Designing a minibinder against a DUF4116 domain-containing protein

The target was a DUF4116 domain-containing protein from Clostridioides difficile.

Target sequence: MCLESVKFYWRALEYVKEQTEEMCLEAINQNPVALLYVHKKTFNICIEALKRDGLLLKHIKLNELNLTKEQIYNLYIIALKQNGLALKFIENQTPELCLLAVKQNGFALSYVKEQTPEICIEAVKESKNAIKYIKFNSVNLTEEEVKNIWVL

Starting binder, the initial template: SEALFRFAIEITRIAARLEDRVSEERMERIMDLLAAEIVGEDEEEIEERYEELLEEAEEDGDEEVVRLIRRLKRKLKKYRRARREAEEEEEDDD

Predicted starting complex, target first:
């Protein structure tokens, strides 16, 4: 009954009192927003949702879930590979996450809190117009790094 | 070309100095203009936007910002011309 209802329409998950992982994954496969109705957001369930829509980080505080720091970091990587603009919702950015984000979408540079020459170069390489988001007073660019930004 | 890189270095330095002297809102408009110059948007529209920024800086009495904006405008125009010339040389060599 409950699984058949979720198979028919993913919003049925909201009314299931005792959700199984199979029901949650079925609902997420139809629409990743179903994550918001999942009672127990396990690591695997978060993987499948963020793999489909990285912007779900806007609605889910991963550090409030029963997840290790390493699991949370891997979920950030998955979200950014799907959509680099999800960087907006990551508070503790690392250079690795920032590079991943700008490689997926150069305009993610607008959400980078601490720009480095490498991050700026990769952003402009992905999209030339991302140059407008470079904080030139904060990024200490060498002449060679300026060349790499402007010639790509 | 060496001229192209010299202009790029000067533009980068001017932008950094402006960022230290103007509000975030005004700097966002300056950077939008920088991107618009590089992309090659309508030169008349770009000119109007420069004049608006200059008028605002003049009303504030900030002579250094006015000088920096004028320098930025001049260097971006030179960069754009140098870029076009480099592209024409590549086409002629082919």
């Amino acid at each position: 009954m409950c699984l058949e209802s979720v198979k028919f329409y993913w919003r049925a998950l909201e009314y299931v009192k005792e959700q199984t992982e199979e029901m949650c994954l079925e609902a997420i496969n139809q629409n990743p927003v179903a994550l918001l109705y999942v009672h127990k957001k396990t690591f695997n369930i978060c993987i499948e949702a963020l793999k489909r829509d990285g912007l779900l980080l806007k609605h889910i505080k991963l550090n409030e879930l029963n997840l290790t720091k390493e699991q949370i970091y891997n979920l950030y990587i998955i979200a950014l590979k799907q959509n680099g603009l999800a960087l907006k919702f990551i508070e503790n950015q690392t250079p690795e996450l920032c590079l991943l984000a700008v490689k997926q979408n150069g305009f993610a540079l607008s959400y980078v809190k601490e720009q480095t020459p490498e991050i700026c170069i990769e952003a402009v390489k992905e999209s030339k117009n991302a140059i407008k988001y470079i904080k030139f007073n904060s990024v200490n660019l060498t002449e060679e790094e300026v060349k790499n930004i402007w010639v790509l | 070309s060496e001229a192209l890189f010299r202009f790029a270095i000067e533009i980068t330095r001017i932008a950094a100095r402006l960022e230290d002297r103007v509000s975030e809102e005004r700097m966002e408009r300056i950077m939008d203009l920088l991107a618009a110059e590089i992309v090659g948007e309508d030169e008349e529209e770009i000119e109007e936007r420069y004049e608006e920024l200059l008028e605002e800086a003049e009303e504030d009495g900030d002579e250094e910002v006015v000088r920096l904006i004028r320098r930025l405008k001049r260097k971006l125009k030179k960069y754009r011309r140098a870029r076009r010339e480099a592209e024409e040389e590549e086409e002629d060599d082919d």

Nothing was measured in the laboratory; all structures and outcomes described here were computed predictions.

The first design changed the binder's D to M at position 20, D to G at position 32 and A to K at position 35. Predicted binding was greatly reduced. In the template, D20 hydrogen-bonded to target N137, while D32 formed a salt bridge with target K132 and A35 lay against that lysine. The variant could not be placed reliably, but removing an acid and adding a positive charge beside a lysine was plausibly unfavorable.

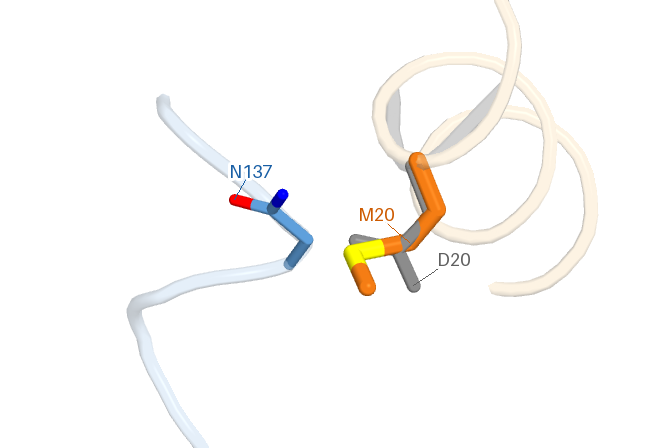
D to M at position 20, overlaid on the template's pose near target N137, with the old side chain gray, the new one orange and the target blue. Throughout, dashed lines are the polar contacts of just the one model drawn; only those that persist from model to model count as bonds in the text.

The second design combined A to D at position 8, E to D at position 19 and I to V at position 38, and gave a large predicted loss. Binder A8 and I38 had touched target W150, and E19 had hydrogen-bonded to the target backbone at F136 and N137. No dependable pose emerged. A charge against the tryptophan or a shorter reach at position 19 could have been responsible.

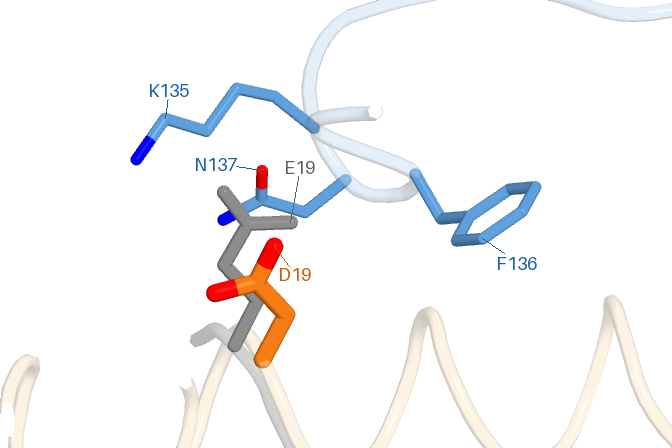
E to D at position 19, with target K135, F136 and N137.

Changing A to L at position 15, in helix 1, improved predicted binding. Both residues contacted target F136, but the larger leucine probably covered the aromatic ring more fully. This design became the template.

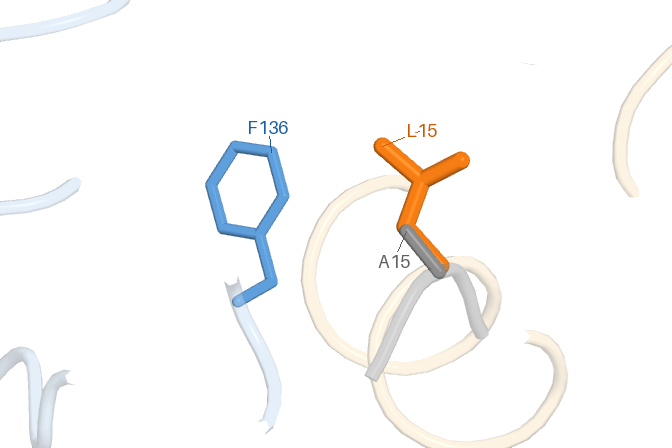
A to L at position 15, beside target F136.

The next design carried M to I at position 31, I to F at position 38 and R to Y at position 83. A large predicted loss followed. Binder I31 still met target K132 and F136, but F38 kept only target W150, giving up K128 and I131. Binder Y83 made no stable contact, and D20 lost its hydrogen bond to target N137. The reshaped helix 2 side chains may have fitted less well.

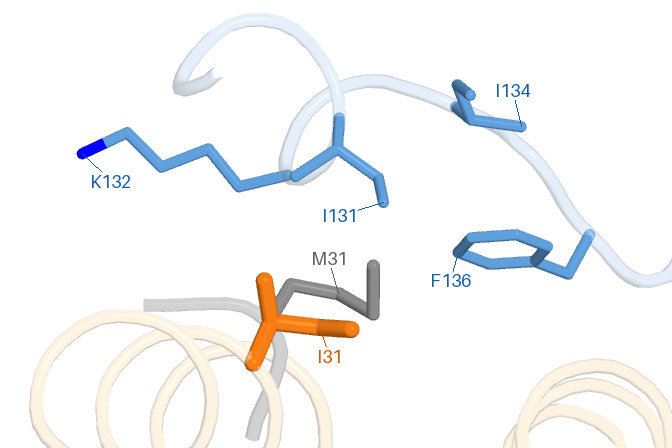
M to I at position 31, with target K132 and F136.

Alone, I to V at position 38 left predicted binding essentially unchanged, and the template was kept. The valine touched target K128 but no longer I131 or W150, suggesting that these helix 2 contacts were dispensable and that the second design had suffered from its other substitutions.

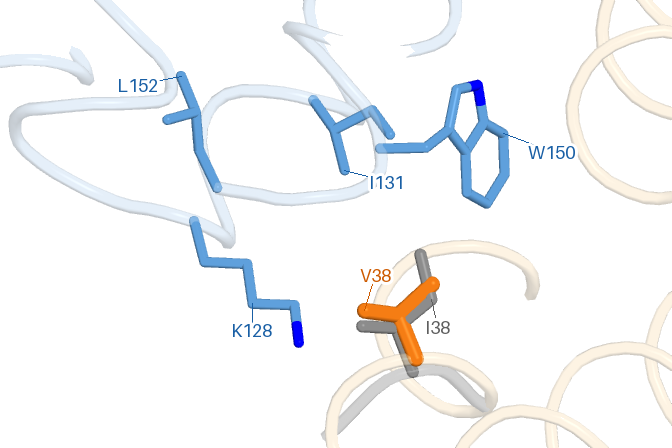
I to V at position 38, with target K128, I131 and W150.

With I to S at position 9, predicted binding was reduced. Isoleucine had rested against target E143, whereas serine only grazed target V146. Binder T12 also lost contact with V146, and binder R13 its salt bridge to E143, so the bulkier residue probably helped seat helix 1 against the target helix.

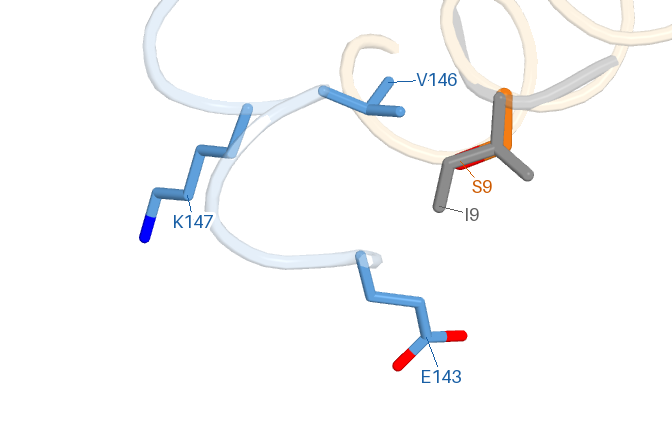
I to S at position 9, with target E143, V146 and K147.

Together, E to L at position 19, Y to F at position 79 and R to Q at position 83 made little difference to predicted binding and were not retained. Binder L19 lay along target K135, F136 and N137, and F79 stayed against target W150, although neither could form its predecessor's hydrogen bonds to the backbone. Binder Q83 made no lasting contact but removed a positive charge near target K128. Added nonpolar contact and relieved repulsion may have offset the missing bonds.

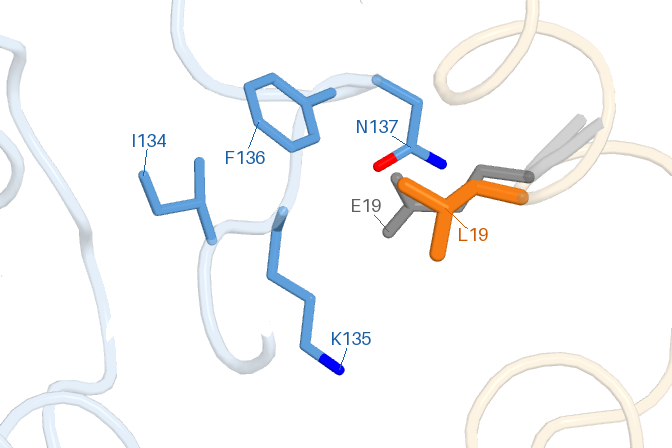
E to L at position 19, with target K135, F136 and N137.

The substitution of T to L at position 12 sharply reduced predicted binding. The threonine had sat against target F136 and V146 while hydrogen-bonding to W150. The variant's placement was uncertain, but leucine has no hydroxyl and may have been too large for this space.

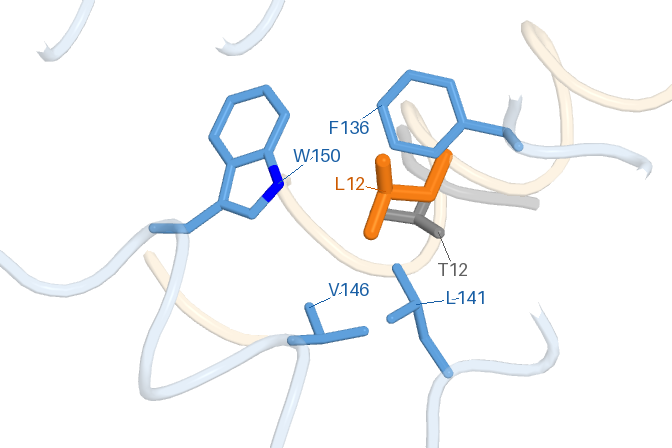
T to L at position 12, among target F136, L141, V146 and W150.

The substitution of T to H at position 12 also produced a large predicted loss. Histidine contacted target F136, L141 and V146 but made no hydrogen bond to W150. Polarity alone therefore seemed insufficient; the site apparently favored a small residue with a well-placed bonding group.

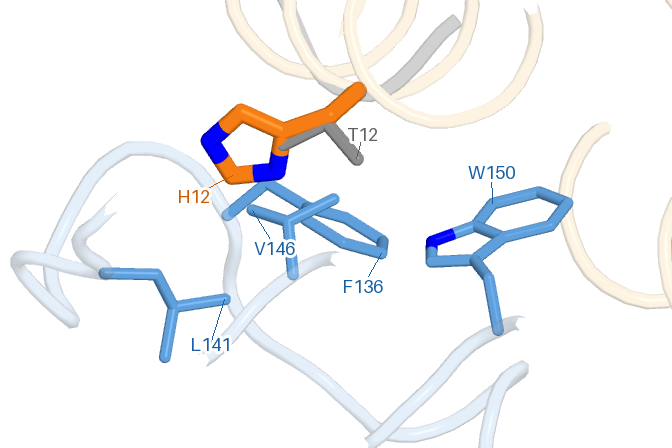
T to H at position 12, among target F136, L141, V146 and W150.

After V to I at position 39, in helix 2, predicted binding was about the same, and the template stood. Both residues merely brushed target N129, so an extra methyl group probably had little to engage.

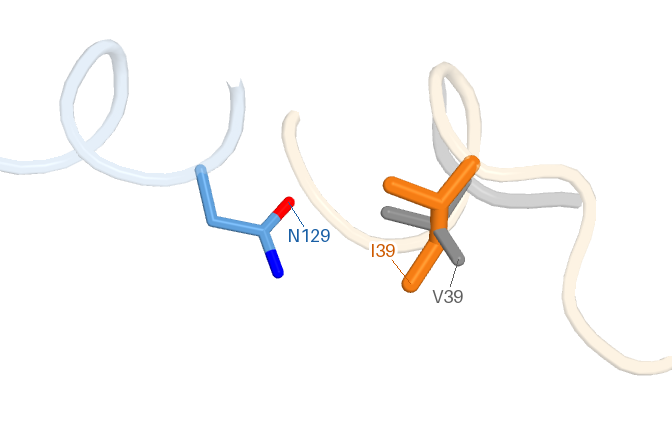
V to I at position 39, near target N129.

Changing E to K at position 19 greatly reduced predicted binding. Lysine still touched target N137 but lost the contact with K135 and the hydrogen bonds to the loop backbone. Since a design with leucine here had tolerated losing those bonds, repulsion from target K135 was a likely contributor.

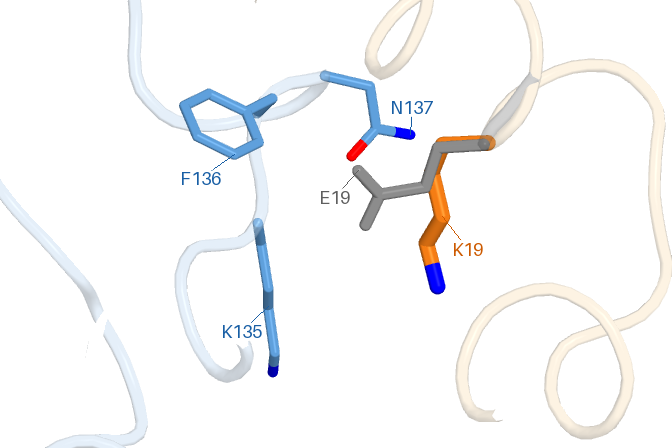
E to K at position 19, with target K135, F136 and N137.

Another design joined F to Y at position 5, L to Y at position 15 and Y to S at position 79. The predicted loss was large. Binder Y5 kept target K147 and added V151, and Y15 kept target F136. However, S79 in helix 4 lost both the ring contact and the hydrogen bond with target W150, and binder I38 parted from target I131. Uncovering the tryptophan was a plausible cause, though it was not tested separately.

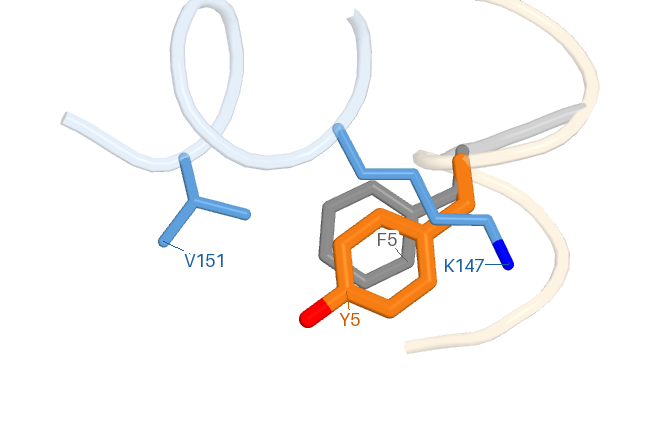
F to Y at position 5, with target K147 and V151.

Combining F to R at position 5, I to V at position 9 and I to A at position 11 strongly reduced predicted binding. The original helix 1 residues had contacted target K147, E143 and W150, respectively. No reliable complex was obtained, but an arginine facing a lysine and the loss of nonpolar bulk could both have mattered.

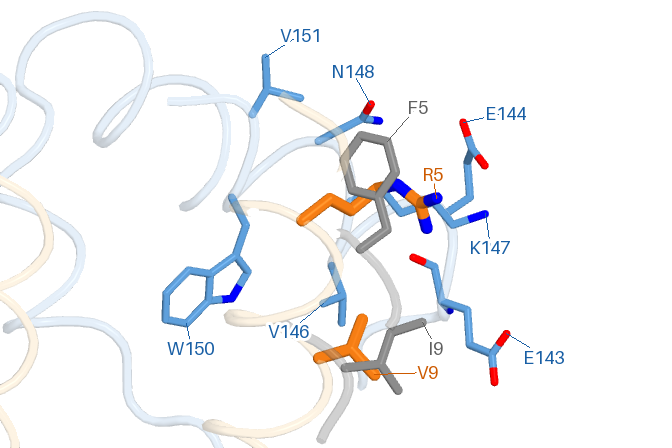
F to R at position 5 and I to V at position 9, overlaid on the template's pose near target E143, V146, K147 and V151.

A design with E to K at position 19, I to V at position 38 and V to I at position 39 showed a large predicted loss. Binder V38 kept only target W150, I39 met target N129 more closely, and K19 again lacked the backbone hydrogen bonds. The earlier single substitutions pointed to the lysine, as the other two had been neutral.

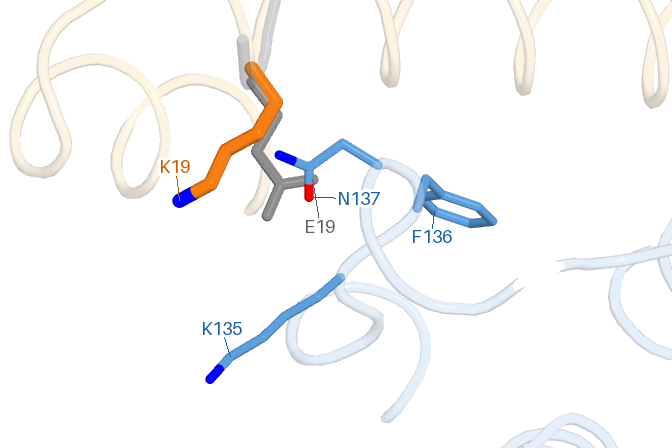
E to K at position 19, beside target K135, F136 and N137.

The next design introduced I to L at position 11, E to Q at position 19 and K to L at position 78. Predicted binding improved, and it became the template. Binder Q19 preserved glutamate's hydrogen bonds without its charge, L11 stayed on target W150, and position 78 still had no stable target contact. Binder L15 now reached W150 and R83 bonded to its backbone, while binder I38 left W150 and R13 lost its salt bridge to target E143. A better fit around the tryptophan may have helped, but no single substitution could be credited.

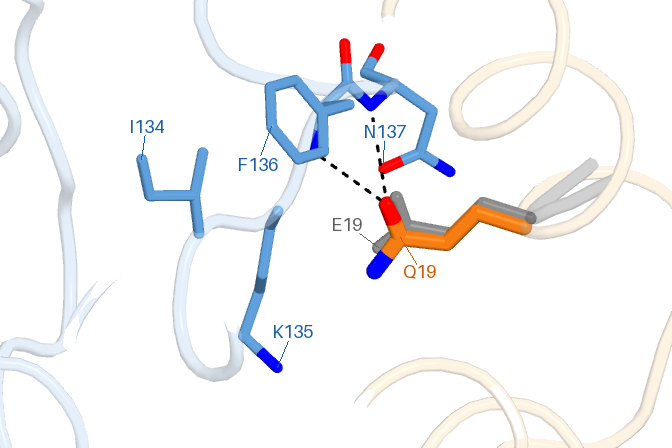
E to Q at position 19, with target K135, F136 and N137.

With I to L at position 9, M to K at position 31 and R to F at position 83, predicted binding was much reduced. Binder L9 kept target E143 and added V146. Binder K31 gained a hydrogen bond to the backbone of target I134, but left F136 and sat against the like-charged K132. Binder F83 only skimmed target W150 and V151, where arginine had bonded to the backbone of W150 and L152. Either of these two exchanges could have been costly.

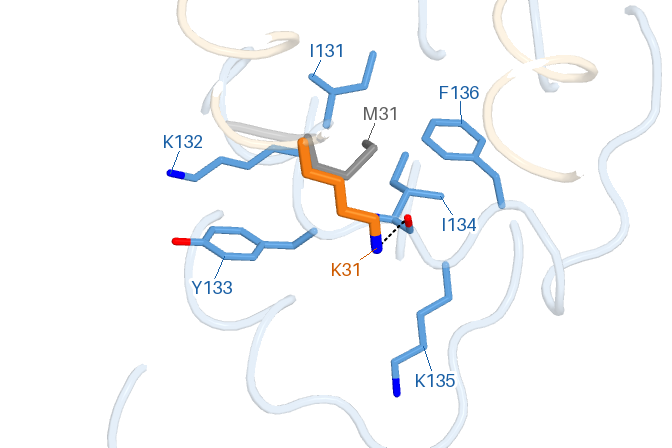
M to K at position 31, with target K132, I134 and F136.

Changing F to L at position 5, D to N at position 20 and I to L at position 38 brought a predicted gain, and all three were carried forward. Binder L5 retained target K147, and N20 kept the hydrogen bond to target N137. Binder L38 touched target I131 more lightly than before, and R83 lost its bond to target W150. These contacts did not explain the gain.

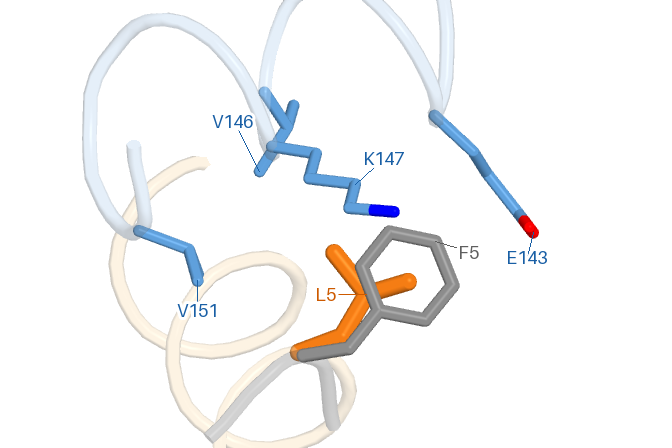
F to L at position 5, with target E143, V146, K147 and V151.

A design combining L to K at position 4, L to W at position 11 and T to V at position 12 gave a large predicted loss. Binder K4 lost leucine's contact with target V151, while W11 remained on target W150. Binder V12 touched target F136, V146 and W150 but lacked threonine's hydrogen bond. Although binder L5 gained target V146, L15 and Y79 both separated from W150. The missing hydroxyl and crowding by the new tryptophan were both plausible causes.

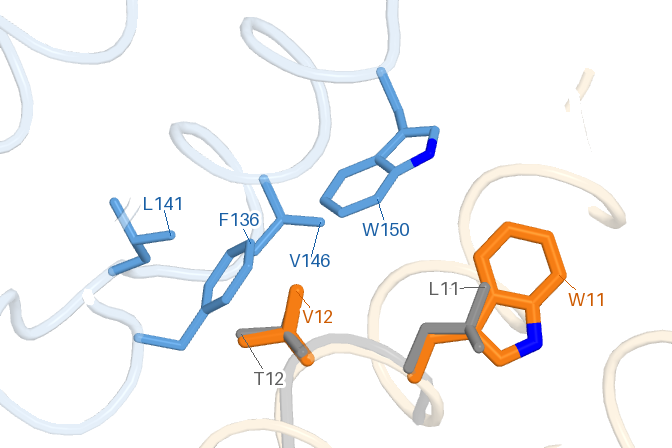
T to V at position 12 and L to W at position 11, with target F136, V146 and W150.

The best design thus carried L5, L11, L15, Q19, N20, L38 and L78 in place of the starting residues. Its predicted binding was greatly improved over the start, and its interface was modelled with confidence.

Final sequence: SEALLRFAIELTRILARLQNRVSEERMERIMDLLAAELVGEDEEEIEERYEELLEEAEEDGDEEVVRLIRRLKRKLKLYRRARREAEEEEEDDD

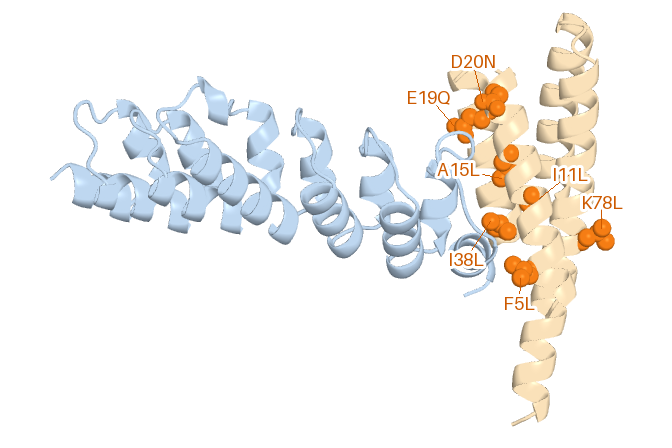
The final complex, with the target pale blue, the binder pale orange and the side chains that differ from the start as orange spheres.

Overall, the predictions favored a binder that surrounded target F136 and W150 with nonpolar side chains: A8, L11, L15 and A16 from helix 1, M31 and L34 from helix 2, and an aromatic ring at position 79. Within this patch they favored a small, hydrogen-bonding threonine at position 12, with L4, L5 and I9 lying along the adjoining target helix. Binder Q19 and N20 supplied hydrogen bonds to the target loop at F136 and N137, and binder D32 paired with target K132. Binder positions 38 and 39 tolerated modest aliphatic exchanges. The predictions argued most directly against a larger residue at position 12, serine at 9 and lysine at 19. Less directly, they argued against placing charges in the nonpolar patch or removing the ring at position 79.